# Side-chain choices in a minibinder for a DUF1963 protein

Target, a DUF1963 domain-containing protein from Planctomycetia: MDEFPEVKLLPADGREVSGDTKFGGRPQFVQSRNTPECCGRPMALLVQVDGLDFPEAGLPDSALAYLYVCRQCFQVSSDLQCM

Starting binder, 94 residues: SKKELEEALRATIKYVLKEAEDLSPEEKRNLLIGIAIAGIPLLAILAGGKKSVKKSFKDTDGKTFDVSASIEDLDKPEDYKKNPEEFLKFIKIN

Here is the predicted structure of the unmutated complex.
Amino acid sequence: MDEFPEVKLLPADGREVSGDTKFGGRPQFVQSRNTPECCGRPMALLVQVDGLDFPEAGLPDSALAYLYVCRQCFQVSSDLQCM
Amino acid sequence: SKKELEEALRATIKYVLKEAEDLSPEEKRNLLIGIAIAGIPLLAILAGGKKSVKKSFKDTDGKTFDVSASIEDLDKPEDYKKNPEEFLKFIKIN
Repeated sequence: MDEFPEVKLLPADGREVSGDTKFGGRPQFVQSRNTPECCGRPMALLVQVDGLDFPEAGLPDSALAYLYVCRQCFQVSSDLQCM
Repeated sequence: SKKELEEALRATIKYVLKEAEDLSPEEKRNLLIGIAIAGIPLLAILAGGKKSVKKSFKDTDGKTFDVSASIEDLDKPEDYKKNPEEFLKFIKIN
């Protein structure tokens, strides 16, 4: 199985969040469903960050940001989707 | 730079998954979560955001991942190719 187990990530200060920030699992898209490919396969989601959940990350408020890794060659890729 | 941080993340992820043979599956999972958090500055660069990271996250079990580094500290790919475990020093898991 190529995807990492899904682990939701919360701010350590206990602030309430939407629950869209997570490690692993399948990417949750707000625009096109376009997982990047590497080595002939879809890349694995490493982390997905909701800009509303973590304003300290410096993302636009309506953005989801994605970090991907290839399980074959370990190349890293990033992408941003805005609502 | 963005490419240099991507190369540092690549080397460190490969180390955890392929070279660190003594790690349990849970230890690998926790380190990969920390590495992913350390990669958040890549996402901020796309948005024109901050060049440094100081983030504390917790998972649903209450485990805390403290990451504190500047982009200049994180994007040293030659150092991390030789000693990928050096990247892990920016990550504290409690």

The site combines strands, loops and a short helical stretch of the target. Binder helix 1 lies against target F74 and V76, while helix 2 covers target F23, L46, V47 and V49. Binder strand 1 makes backbone hydrogen bonds with target L10 and A12 and reaches toward target F54 and E56.

All structures and binding outcomes here are computed, not measured. Each variant is built on the running best and compared with it. Residues belong to the binder unless marked as the target's.

## Variant 1

Does P41L+K54S+K55M reduce binding to the target?

Result: No, predicted binding increases. In helix 2, L41 packs against target A57, where proline had no steady contact. On strand 1, M55 trades lysine's contact with target E56 for target V49 and F54, while S54 only grazes the surface. Added hydrophobic packing and removal of a helix proline may both help. This variant becomes the running best.

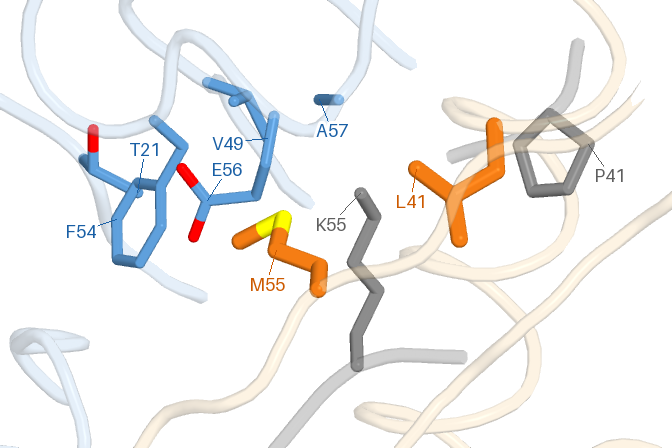
K55M and P41L near target V49, F54, E56 and A57, with old side chains gray, new ones orange and target residues blue. Only one of the repeated predictions is pictured each time, with dashes for its possible hydrogen bonds; some don't hold up in repeat predictions, and the text doesn't count them.

## Variant 2

Does E6L+L9K+F57R weaken the interaction between binder and target?

Result: Yes, the predicted interaction is far weaker. In helix 1, L6 lacks glutamate's hydrogen bonds to target S78, and K9 loses leucine's packing on target L67 and V76. On strand 1, R57 leaves target L9 and F54 for target V7. Charged side chains probably suit these two hydrophobic patches poorly.

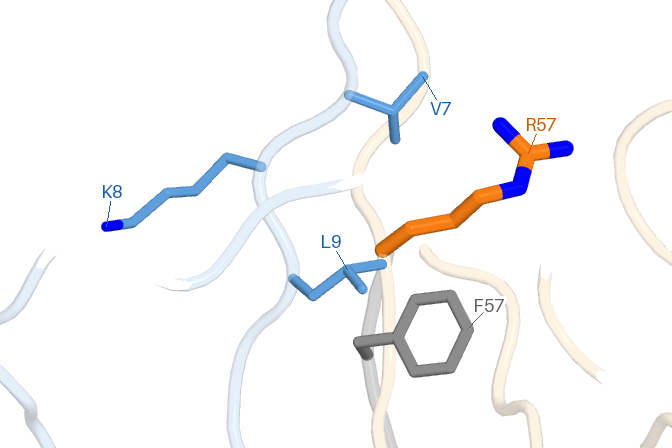
F57R near target V7, K8 and L9, with the old binder laid onto the new pose.

## Variant 3

If L9Y+K18P+I37M were made, would binding suffer?

Result: Yes, it is predicted to suffer. Yet Y9 still meets target L67 and V76, P18 still meets target F74, and M37 in helix 2 adds target L9 and V49 to its contact with target V47. These contacts do not explain the decline, though proline could disturb helix 1.

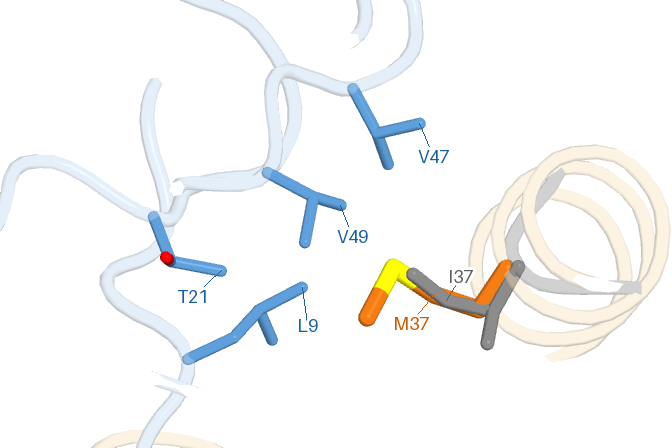
I37M beside target L9, V47 and V49.

## Variant 4

Is binding increased, decreased or unchanged by D22E+K58R+D75E?

Result: Essentially unchanged, as predicted by the computation. Loop positions 22 and 75 make no steady target contact before or after. R58 stops packing on target A12 but keeps strand 1's backbone bond to target L10, which needs no particular side chain.

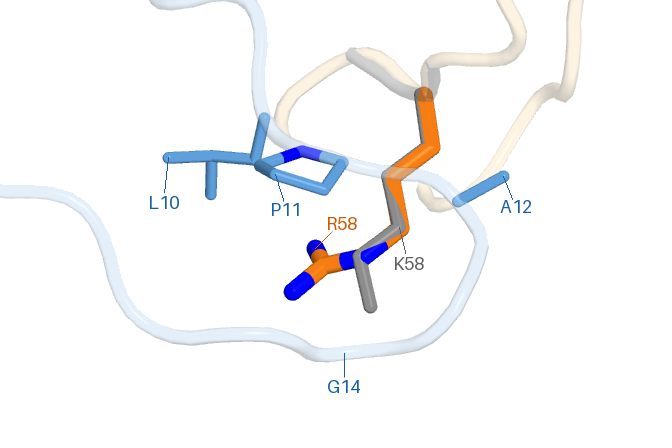
K58R beside target L10, P11 and A12.

## Variant 5

Is the L9K+I37V+L43V variant's binding stronger or weaker?

Result: Weaker, in the prediction. K9 merely brushes target L67 and V76. In helix 2, the shorter V37 hardly reaches target V47, and V43 keeps target L80 but loses target S78. All three replacements thin the packing, so each may contribute.

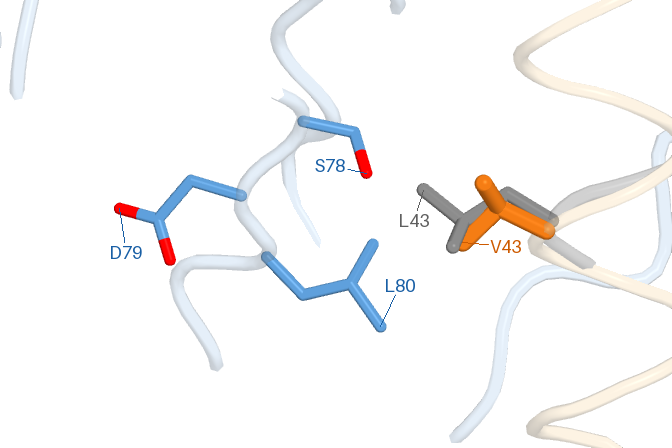
L43V beside target S78, D79 and L80.

## Variant 6

Suppose V53G+K58R+I71K were introduced. What would happen to binding?

Result: Little change is predicted. G53 gives up most of valine's contact with target A57, but neighboring S54 gains backbone bonds to target E56 and A57, perhaps compensating. R58 keeps its bond to target L10, and loop position 71 still has no steady contact.

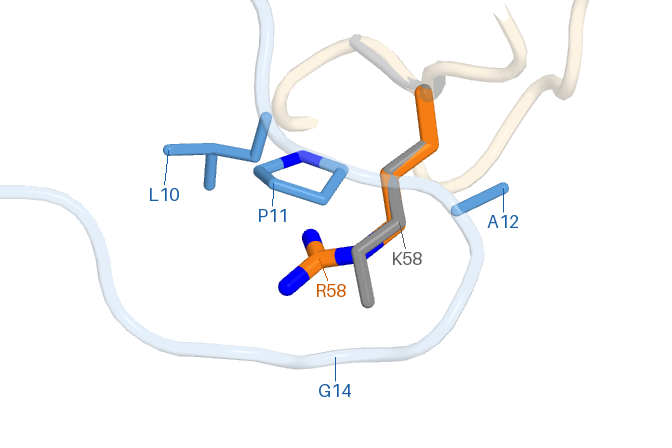
K58R near target L10, A12 and G14.

## Variant 7

Does R10L+F57L+K58R reduce binding to the target?

Result: No, predicted binding holds. In helix 1, L10 loses arginine's hydrogen bond to the backbone of target C73 but still packs on target F74 and Q75. R58 keeps lysine's contacts. Like phenylalanine, L57 covers target L9 and F54, suggesting that this patch needs a hydrophobic partner but not necessarily a ring.

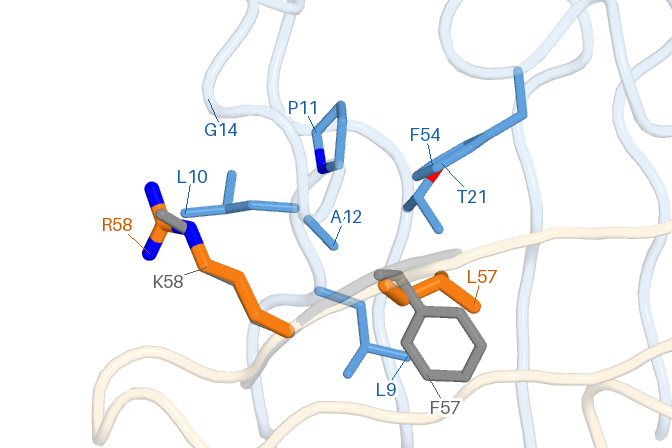
K58R and F57L near target L9, L10, A12 and F54.

## Variant 8

Does A11E+S54K+M55K weaken the interaction?

Result: Yes, the modelled interaction weakens. Position 11 in helix 1 has no steady contact, and position 54 still only skims the target. K55 forms a salt bridge with target E56, but loses target V49 and sits near the like-charged target R15. The bridge may not repay those costs.

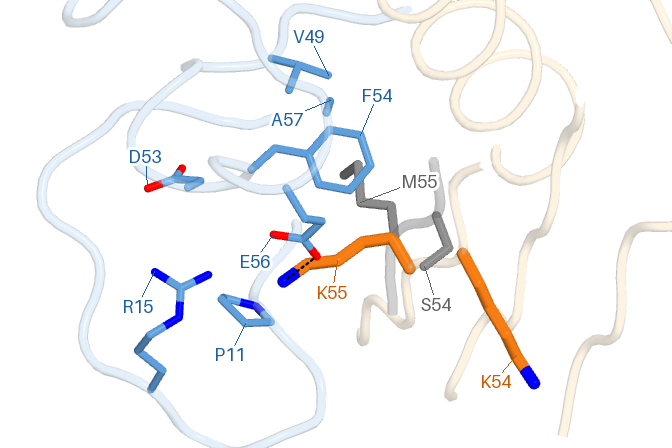
M55K and S54K near target R15, V49, F54 and E56.

## Variant 9

If E6D+K14Q+F57H were made, would binding suffer?

Result: Yes, a large drop is predicted. The shorter D6 keeps a hydrogen bond to target S78 but loses the one to its backbone. Q14 in helix 1 still touches target F74. The more polar H57 loses target F54, and S56 loses its backbone bond to target A12. A loosened strand 1 is a plausible cause, although no replacement is isolated.

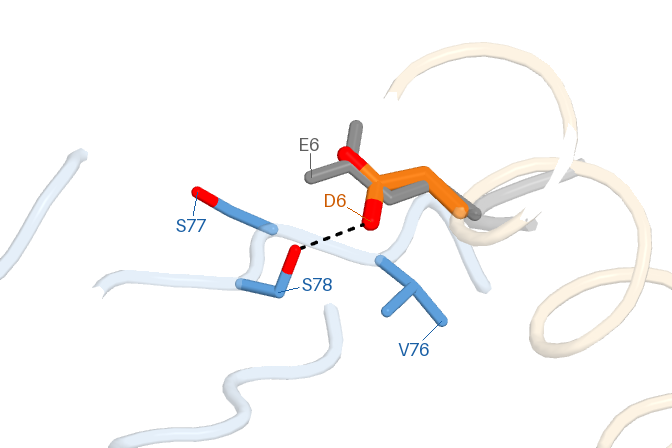
E6D beside target V76, S77 and S78.

## Variant 10

Is binding increased, decreased or unchanged by E6Q+S24D+M55I?

Result: Predicted binding is about unchanged. Q6 preserves both hydrogen bonds to target S78, so a negative charge there seems unnecessary. I55 exchanges target V49 for target E56 and A57 while staying on target F54. Loop position 24 remains without steady contact.

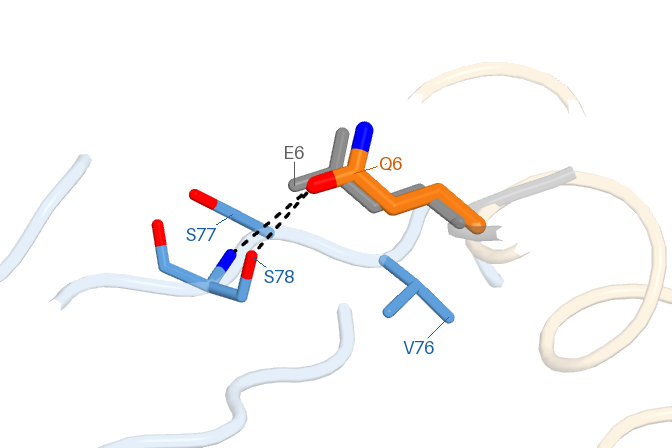
E6Q beside target V76, S77 and S78.

## Variant 11

Is the E6N+K18F+V53Y variant's binding stronger or weaker?

Result: Neither; it is computed to be about equal. N6 bonds to the backbone of target V76 instead of target S78. F18 rests on target F74 as lysine did, and Y53 extends from target A57 to target G58. The new rings bring no evident net benefit.

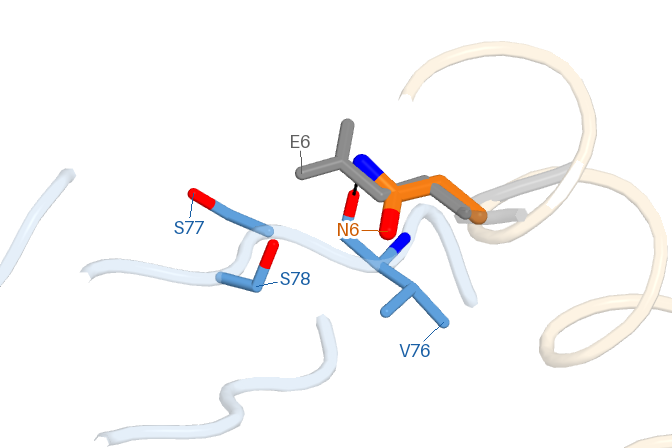
E6N beside target V76, S77 and S78.

## Variant 12

Suppose E6M+M55R+K58F were introduced. What would happen to binding?

Result: It is expected to weaken. M6 keeps its packing but loses the hydrogen bonds to target S78. F58 retains the backbone bond and adds contact with target P11. R55 forms salt bridges with target D13 and E56, yet leaves target V49 and approaches target R15. The resemblance to variant 8 suggests that a positive charge fits poorly at 55.

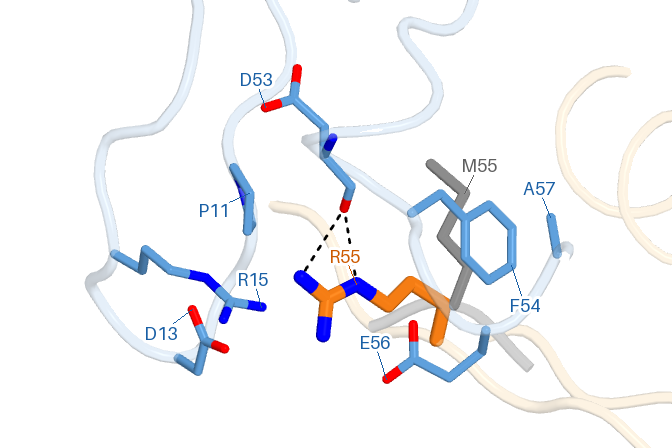
M55R near target D13, R15, F54 and E56.

## Variant 13

Does E6S+K14F+A47W reduce binding to the target?

Result: No, modelled binding holds. S6 loses the bonds to target S78 and scarcely reaches target V76, while F14 stays on target F74. In helix 2, alanine touched only target P60, whereas W47 also covers target L59, A65, S78 and L80. That broader packing may offset the loss at 6.

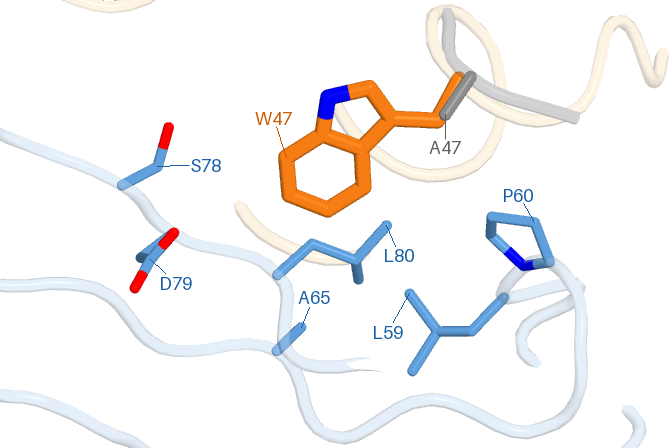
A47W among target L59, P60, A65, S78 and L80.

## Variant 14

Does L41I+S54K+S56K weaken the interaction?

Result: No, the predicted interaction is essentially unaffected. I41 loses leucine's contact with target A57, K54 grazes target E56, and K56 keeps the backbone bond to target A12. Lysine's tolerance at 54 points toward M55K as the likelier problem in variant 8.

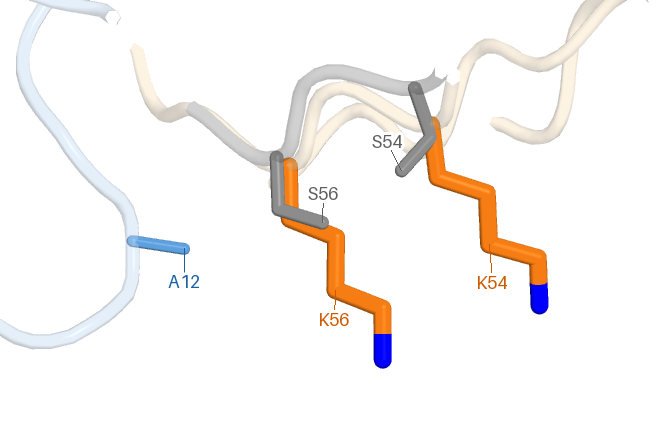
S56K and S54K with target A12.

## Variant 15

If R10K+R29L+I33V were made, would binding suffer?

Result: No, it is predicted to hold steady. K10 keeps target F74 but loses target Q75 and the bond to target C73, which again looks dispensable. In helix 2, L29 adds target P5 to its contact with target F23, and V33 preserves packing on target L9 and F23.

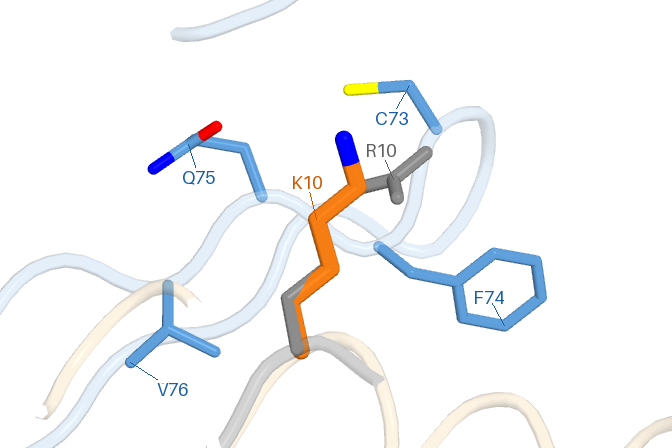
R10K beside target C73, F74 and Q75.

## Variant 16

Is binding increased, decreased or unchanged by K14R+K58R+D75K?

Result: Predicted binding is increased. R14 packs on target F74 as lysine did, R58 keeps target L10 but stops packing on target A12, and loop position 75 has no steady contact. The contacts do not explain the gain. K58R also appears in three neutral variants, so it is unlikely to be sufficient alone. This variant becomes the running best.

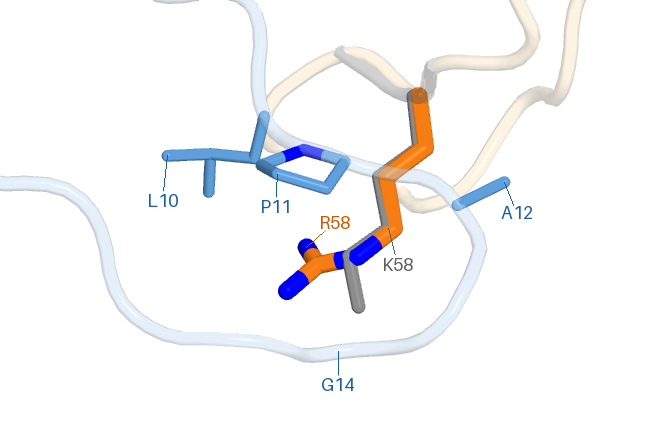
K58R beside target L10, P11 and A12.

## The overall best

Variant 16 is the best design, carrying K14R+P41L+K54S+K55M+K58R+D75K. Its predicted binding is far better than the starting binder's, and its interface is modelled with confidence.

Final sequence: SKKELEEALRATIRYVLKEAEDLSPEEKRNLLIGIAIAGILLLAILAGGKKSVSMSFRDTDGKTFDVSASIEDLKKPEDYKKNPEEFLKFIKIN

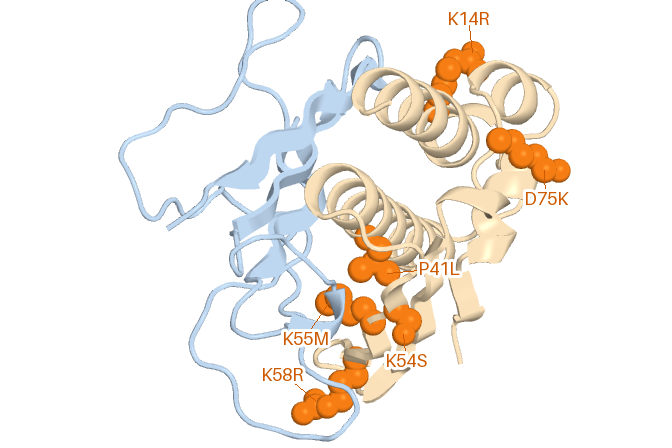
The final complex, with the target pale blue, the binder pale orange and side chains that differ from the start as orange spheres.

## What this target wants

The predictions favor hydrophobic packing across both helices and strand 1, though grouped replacements leave individual contributions uncertain. Position 57 suits phenylalanine or leucine against target L9 and F54, and position 55 suits methionine or isoleucine against target F54. Leucine at 9 covers target L67 and V76. In helix 2, L32, I33, I37, I40 and L43 form a broad nonpolar face.

Polar contacts flank this packing. Glutamate or glutamine at 6 bonds to target S78, although asparagine and serine also occur in neutral variants. Positions 56 and 58 pair with target A12 and L10 through the backbone and accept some side-chain variation. Positions 10, 14 and 18, around target F74, tolerate both basic and hydrophobic residues.

The predictions argue against lysine at 9, arginine or histidine at 57, and a positive charge at 55, even when it makes salt bridges. With less evidence, they also discourage proline in the helices and shorter side chains at 37 and 43.